Nanobody design against the copper chaperone CopZ

A cysteine on a loop, just before the start of a helix, is the landmark of this site on CopZ from Bacillota. It is the first of the two cysteines with which this chaperone carries copper.

Target sequence: MEKQTFIVEGMSCNHCKNAVETAVGALPGVKTAEVDLAAKQLTVEFDASILSIARIKSAIEEQGYDVA

Starting nanobody (VHH): QVQLQESGGGLVQPGSSLRLSCAASGFTFSDHDMHWVRQAPGKGPEWVSIINERGTRTNYATSVKGRFSISRDNPSKTLYLQMNSLRPEDSAVYYCARERPYTPSDSDSIDDDFYRGQGTQVTVSS

Backbone model:
């Protein structure tokens, strides 16, 4: 299991947090996906043997947000 | 102060199209993601769509995906929602919305998360 933190631009509300957590949490290999709104960060714990950082970034971007 | 003015609503038949507009002022429009939110009579607000500040990323509620298209024109400070293949369940007041600054709150309410304008009524009826 790896843990990675992503900076998510424009994410400033609970609706936005829930959208990102749900989308990333649905990816195969994700154990946890937790947003810190004050920091604009998503922290993901995942199985790096089946899920790439690039795929997690894509999932965030598909929700309409940019990843720093 | 944030000001949002929606327009373009109306009464249409099922299967019709409408294009909503939103004029924004009182903030730097190009620095903010923008949203559409709708509220049907007797229901809570429902999030509809997002577009990022540059207009290069979008997303939609499942109920409207493939039928609605969000766009923006940053020079004119205007947000749009193209609504195609309208259904009676799309009938609602539609609000142009900008995210409010984060506060430490337990609320998941759309009312607490967004600045909204006065809204424009869309009624889809045969």
């Amino acid at each position: 299991m790896e843990k990675q933190t992503f900076i998510v631009e424009g994410m400033s509300c609970n609706h936005c947090k829930n959208a990102v957590e749900t989308a990333v949490g649905a990816l195969p290999g994700v154990k946890t996906a937790e947003v810190d709104l004050a920091a604009k960060q998503l922290t993901v714990e995942f199985d790096a043997s089946i899920l790439s950082i690039a795929r997690i970034k894509s999932a965030i971007e598909e929700q309409g947000y940019d990843v720093a | 102060q944030v000001q949002l003015q929606e327009s373009g609503g109306g009464l249409v038949q099922p299967g019709s199209s409408l294009r909503l507009s939103c004029a924004a002022s009182g903030f730097t429009f190009s620095d903010h993601d923008m949203h559409w939110v709708r509220q049907a009579p007797g229901k809570g607000p429902e999030w509809v769509s997002i577009i990022n500040e540059r207009g290069t990323r979008t997303n939609y509620a499942t109920s409207v995906k493939g039928r609605f298209s969000i766009s923006r024109d940053n020079p004119s400070k205007t947000l749009y929602l193209q609504m195609n293949s309208l259904r009676p369940e799309d009938s609602a007041v539609y609000y142009c919305a900008r995210e409010r600054p984060y506060t430490p709150s337990d609320s998941d309410s759309i009312d607490d998360d967004f600045y909204r304008g006065q809204g424009t009524q869309v009624t889809v009826s045969s």

Every structure and outcome here was computed, and none rests on a binding measurement. Residues are numbered sequentially along each chain, without an antibody numbering scheme.

In the starting model, the nanobody's CDR3 covered the target's cysteine region, S12 to C16, and reached target L37, while framework W47 lay against target H15. CDR2 met a second, acidic patch running from target E61 to D66. Each variant was made from the current lead and compared with it, beginning with this design. All swaps were in the nanobody.

1. R57H, E99D, D106E and D113H together gave a poorer predicted binder. In CDR2, R57 had formed salt bridges with target E61 and D66, which a shorter, mostly neutral histidine would struggle to keep. In CDR3, E99 had hydrogen-bonded to target S12 and D113 to the backbone of target H15, while D106 had no regular partner. The variant could not be placed reliably, so the costly change remained unknown.

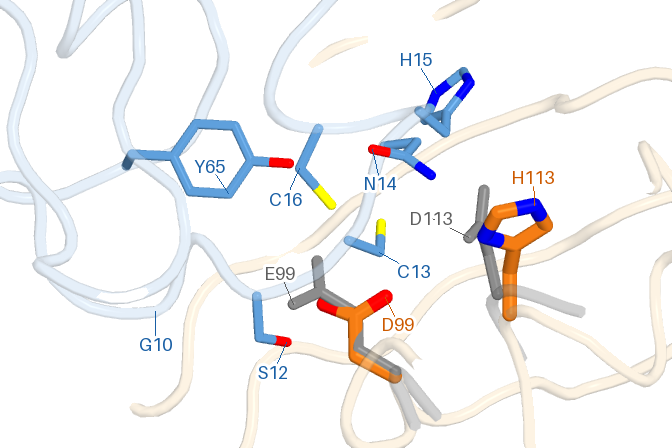
E99D and D113H laid onto the earlier design's pose near target S12 to C16, with old side chains gray, new ones orange and target residues blue. Each close-up shows one of several predicted models, with close polar atoms joined by dashes; the description keeps to bonds found in a majority of the models.

2. The CDR3 pair E99P and D113H ranked lower than the current lead. Both acids had rested against target C13 and accepted hydrogen bonds from the nearby backbone. Proline has no side-chain acceptor, and histidine lacks the negative charge. Either loss could have mattered, but there was no dependable model of the new contacts.

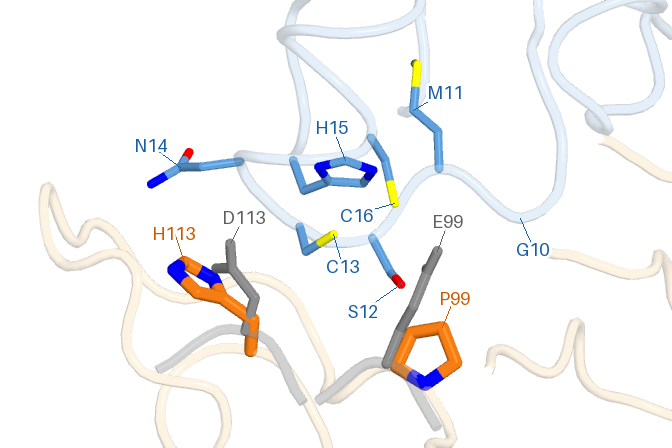
E99P and D113H beside the target stretch from G10 to C16.

3. Combining D33S, I50T, R57N and D113T was predicted to impair binding. D33 in CDR1 had only grazed the target, whereas I50 in CDR2 had leaned on target Y65. The swaps reduced that hydrophobic side chain and removed the charges of R57 and D113, plausibly weakening both patches at once, although the resulting pose was uncertain.

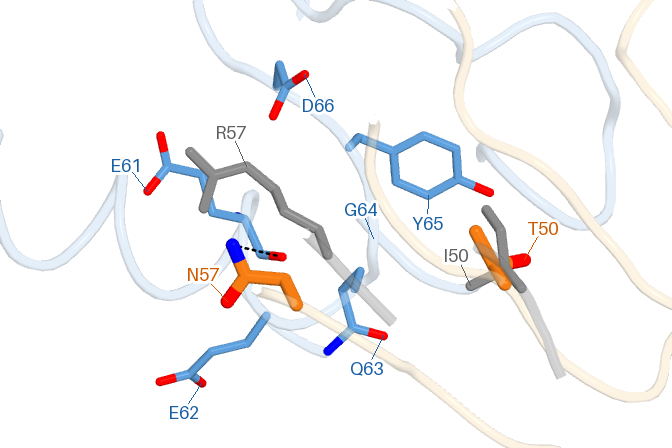
R57N and I50T with target residues E61 to D66.

4. With R54K and S107T, the ranking stayed about level and the current lead was kept. R54 in CDR2 had made a salt bridge with target D66, and S107 in CDR3 had used its backbone to hydrogen-bond to target N14. Lysine keeps the charge and threonine offers the same backbone groups, which may explain the tolerance. No trustworthy pose showed whether those contacts survived.

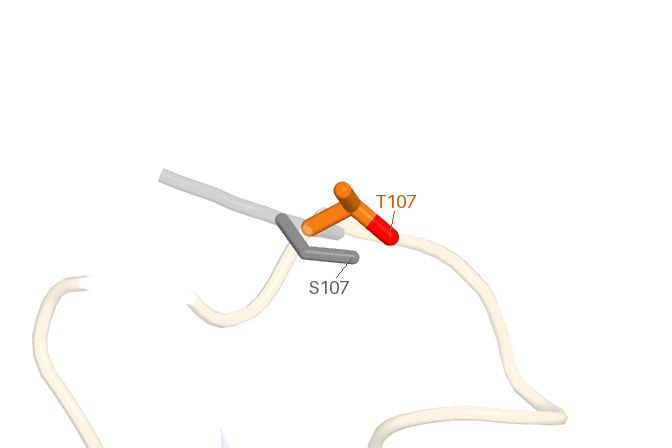
S107T, with no target residue near enough to be drawn.

5. R57H and D113H were expected to hurt as a pair. They replaced the arginine bridging target E61 and D66 and the aspartate beside target C13 and H15, and no clear binding mode emerged. These two swaps from variant 1 were thus enough for a loss with E99 intact, though their separate shares were unresolved.

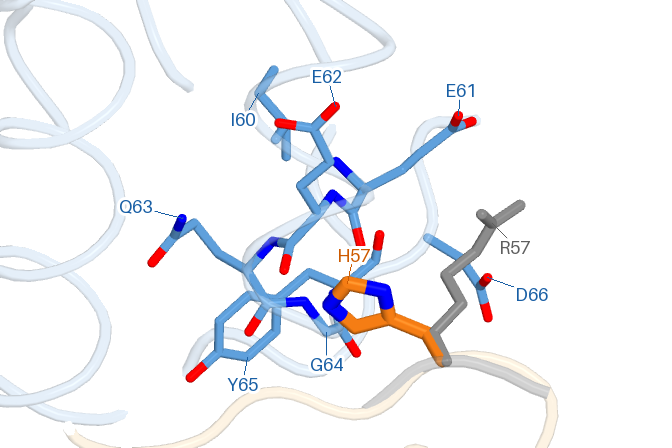
R57H laid onto the earlier design's pose, near target E61, G64 and D66.

6. R54Q with S107R left predicted binding essentially unchanged, and neither was carried forward. Q54 gave up the salt bridge with target D66, suggesting that this bridge was dispensable. R107 kept the backbone hydrogen bond to target N14 despite its much larger side chain, as one might expect of a main-chain contact.

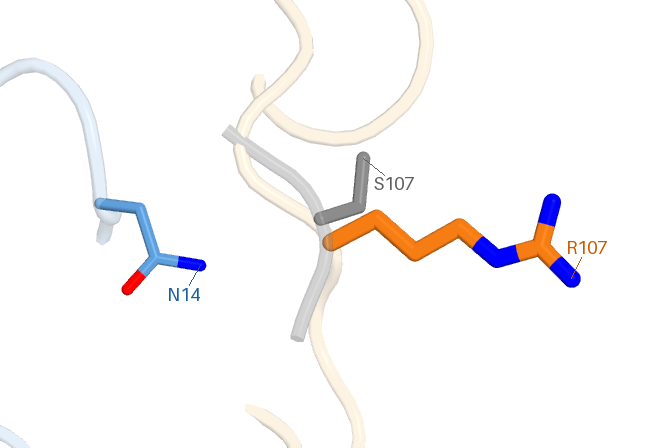
S107R next to target N14.

7. The variant carrying D108T and D113G ranked lower. D108 in CDR3 had only brushed target N14 and N18, while D113 had sat on target C13 and bonded to the H15 backbone. Glycine leaves no side chain for either job, making it the likelier cause, but the pose was too uncertain to check.

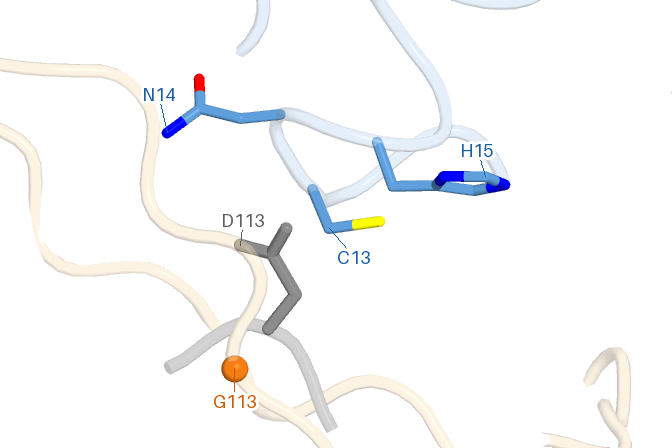
D113G laid onto the earlier design's pose, beside target C13, N14 and H15.

8. A set of four swaps, N52H, E99T, Y102W and S107H, produced a poorer predicted binder. N52 in CDR2 had hydrogen-bonded to target D66, and Y102 in CDR3 had rested on target L37. Bulkier side chains might have crowded those spots, and threonine lacks the reach of E99 toward target S12. Without a settled pose, none of the four could be singled out.

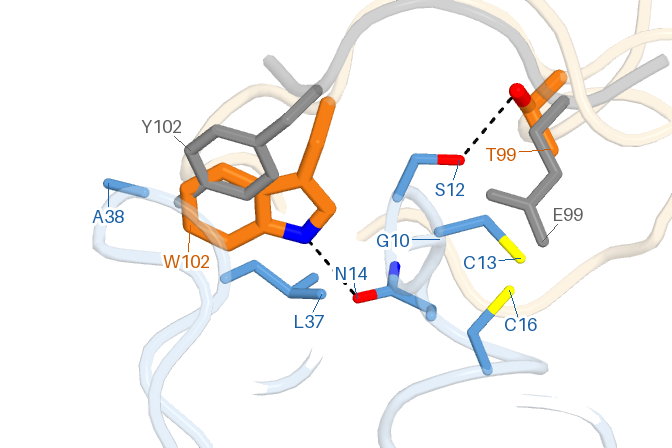
E99T and Y102W with target S12, C13, C16, L37 and A38.

9. The neighbouring swaps E99N and R100D were predicted to impair binding. E99 had lain against both target cysteines, and R100 had just reached target S12. The pair neutralized one charge and reversed the next, which might have rearranged the base of CDR3, but the new geometry could not be established.

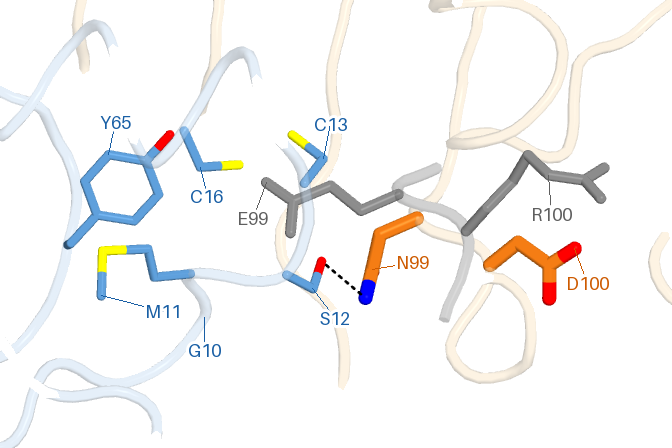
E99N and R100D near target S12, C13, C16 and Y65.

10. D33P and D113E made a far better predicted binder, which became the current lead. P33 settled against target G10, where aspartate had made only a glancing contact. E113 kept the contacts with target C13 and the H15 backbone, and added packing and hydrogen bonds to target N14, including its backbone. The first turn of a helix exposes amide groups that suit a carboxylate, and glutamate's extra methylene probably brought it within reach of more of them. Elsewhere, binder I50 gained contact with target G64, and binder R100 and Y102 engaged target S12. The gain belonged to the pair, since neither swap was tested alone.

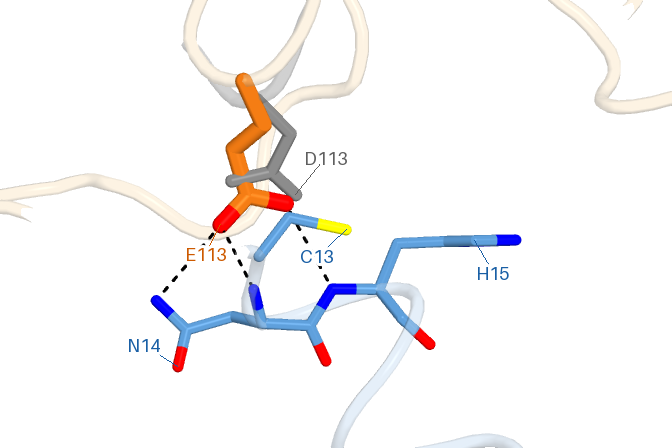
D113E with target C13, N14 and H15.

11. Introducing D108Y and E113H lowered the ranking. D108 had by now formed a hydrogen bond to target N14, and tyrosine merely lay against that residue. H113 touched target C13, N14 and H15 but made none of glutamate's hydrogen bonds. Gains elsewhere, including binder F114 against target H15, did not compensate. I inferred that this helix end favored hydrogen-bonding acids over simple coverage by rings.

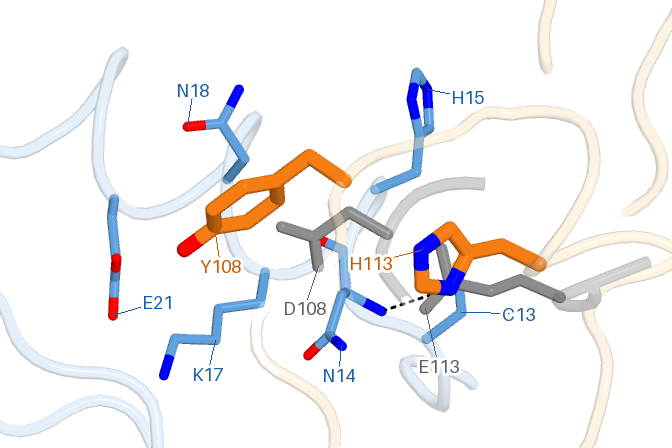
E113H and D108Y near target C13, N14, H15 and N18.

12. E99F together with E113Q was expected to hurt badly. E99 had hydrogen-bonded to target S12, Y65 and the C13 backbone, a polar setting in which a bulky phenyl ring would probably fit poorly. Glutamine kept the length of E113 but removed its charge at the helix end. Both explanations stayed tentative because the complex could not be modelled with confidence.

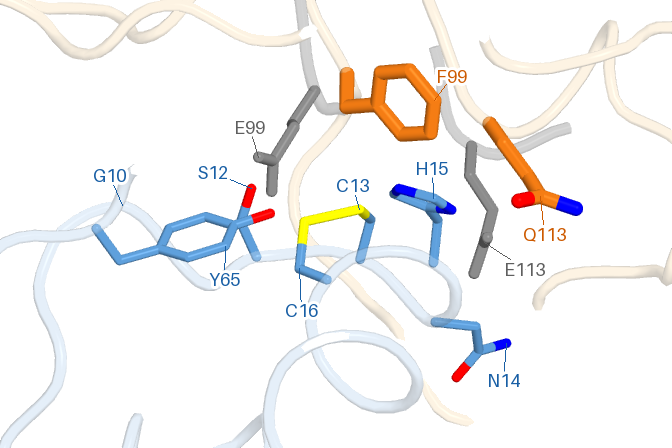
E99F and E113Q among target S12 to C16 and Y65.

13. I51L and D106I made little difference to the ranking and were not retained. Position 51 in CDR2 only skimmed target G64 with either side chain, and position 106 had no lasting contact before or after. Binder R54 regained its salt bridge to target D66 without evident benefit, in keeping with variant 6.

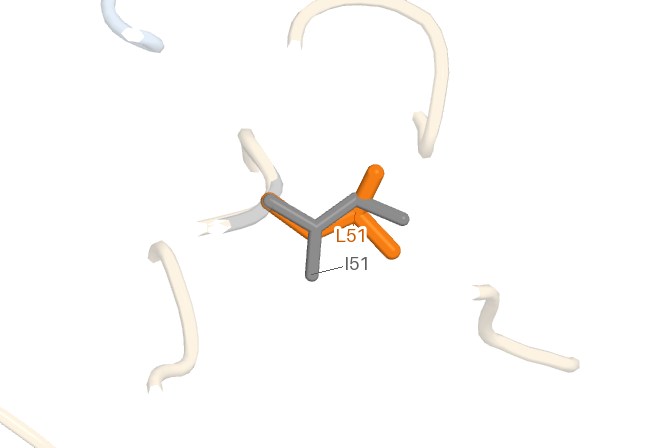
I51L, with no target residue within drawing distance.

14. P33Y, H35Y, N52H and S107H ranked far lower as a group. In CDR1, P33 had fitted against target G10, and H35 had lightly touched target C16 and Y65. Two tyrosines may have been too much bulk there, while N52H put the hydrogen bond to target D66 at risk. S107 had been only marginally in contact. No reliable placement was available to test these ideas.

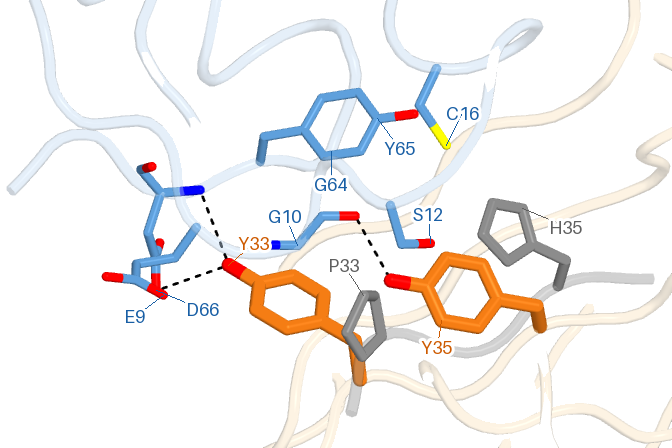
P33Y and H35Y near target G10, C16 and Y65.

15. The combination of N52Y, Y102F, D106T and S107H was a far poorer predicted binder. It replaced the small amide that bonded to target D66 with a large ring, and removed the hydroxyl from the tyrosine lying on target S12, L37 and A38. Binder positions 106 and 107 had contributed little contact, so suspicion fell on the first two swaps, although the variant's orientation was unresolved.

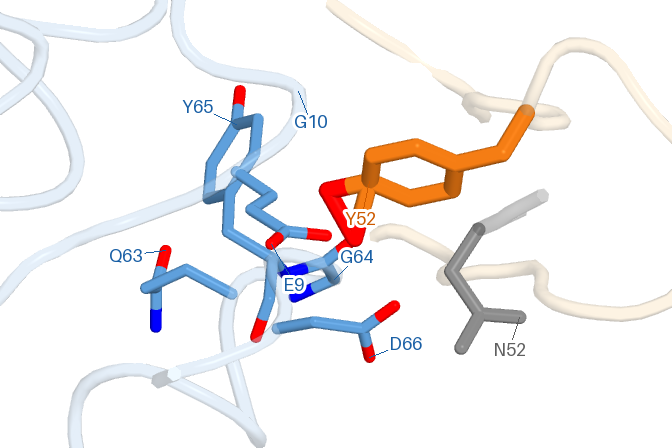
N52Y with target E9, G10 and Q63 to D66.

16. R57K and Y102M were predicted to impair binding. K57 still lay against target E61 and G64 but lost the salt bridges to E61 and D66, suggesting that arginine's broad guanidinium spanned the acids in a way lysine could not. M102 made only faint contact where tyrosine had covered target S12, L37 and A38. Hydrogen bonds from binder R100 to target S12 and from binder E113 to the target N14 side chain also disappeared, and binder E53 came close to the like-charged target E9.

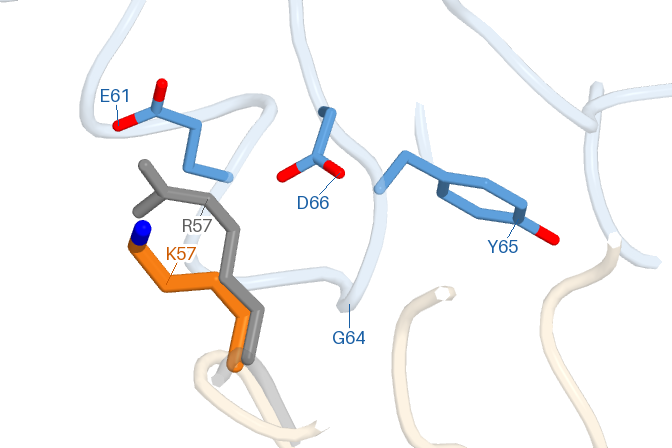
R57K with target E61, G64, Y65 and D66.

17. E53P, T56H, S109D and I110M were expected to help, and all four passed into the current lead. E53 in CDR2 had held a negative charge near target D66. Proline removed it, and neighbouring N52 gained packing against that aspartate. Position 56 remained at the fringe of target D66, and CDR3 positions 109 and 110 had no stable contacts. Relief of repulsion was the simplest reading, though E53P was not isolated.

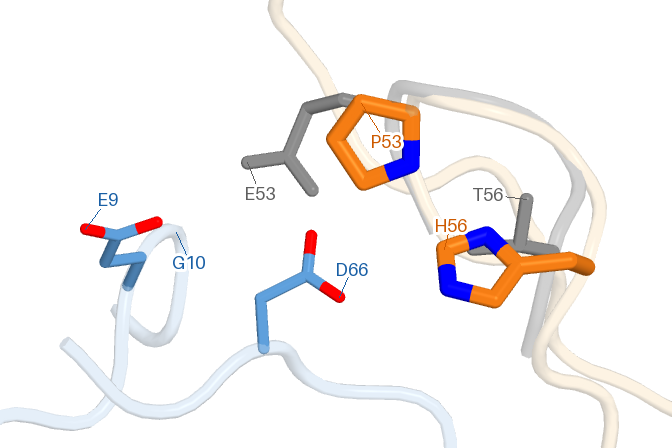
E53P and T56H near target E9, G10 and D66.

18. With I51Y and Y102G, the design ranked far lower. Glycine removed the ring that had covered target L37 and A38 and probably loosened CDR3. I51 had hardly met target G64, but a tyrosine there could have disturbed the nanobody's own packing. The prediction gave no firm pose to distinguish these possibilities.

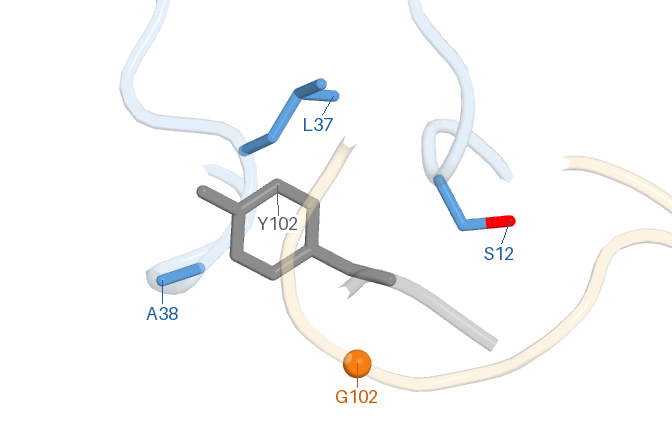
Y102G with target S12, L37 and A38.

19. P33V and E99S were predicted to improve binding, and this variant became the current lead. V33 only brushed target E9 and G10, where proline had rested on G10 and Y65. S99 gave up glutamate's hydrogen bonds to target S12 and Y65 and its close fit against the cysteines, and binder Y102 lost its packing on target S12. The contacts did not explain the gain. Evidently E99 was not essential in this background, and every earlier loss involving it had included other swaps.

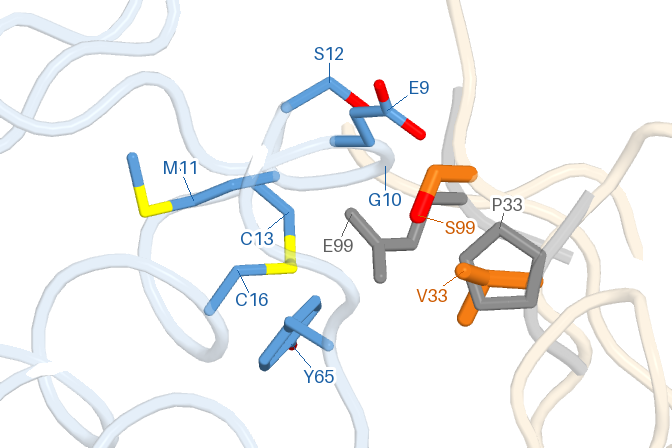
E99S and P33V near target E9, G10, S12, C13, C16 and Y65.

The best design overall was variant 19, which differed from the start by D33V, E53P, T56H, E99S, S109D, I110M and D113E. It ranked far higher than the starting nanobody, and its interface was predicted with moderate confidence.

Final sequence: QVQLQESGGGLVQPGSSLRLSCAASGFTFSDHVMHWVRQAPGKGPEWVSIINPRGHRTNYATSVKGRFSISRDNPSKTLYLQMNSLRPEDSAVYYCARSRPYTPSDSDDMDDEFYRGQGTQVTVSS

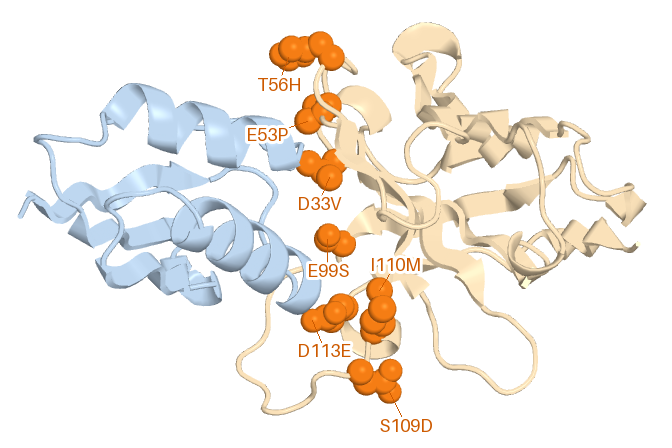
The whole final complex, with the target pale blue, the binder pale orange and side chains that differ from the start as orange spheres.

At the target's cysteine region, the predictions favored glutamate at binder position 113, long enough to lie on target C13 and hydrogen-bond to the start of the helix at N14. Aromatic side chains surrounded this region, with binder W47 on target H15, F114 on target C13 and Y102 on target L37 and A38, while the backbone of binder R100 held target S12. At the acidic patch, they favored arginine at binder position 57 to bridge target E61 and D66, a compact asparagine at 52 to bond to D66, and an uncharged residue at 53. Binder I50 on target Y65 and binder N59 on target Q63 completed that side.

The predictions argued against replacing R57 or Y102, putting rings at position 52, or removing the acid at 113, since every variant with such a change ranked lower. Modest side chains did best at binder positions 33 and 99, ending with valine and serine, whereas aromatics there accompanied large losses. Positions 54, 106 and 107 appeared comparatively tolerant. Because the swaps always came in groups, each of these preferences remains an inference from predicted combinations.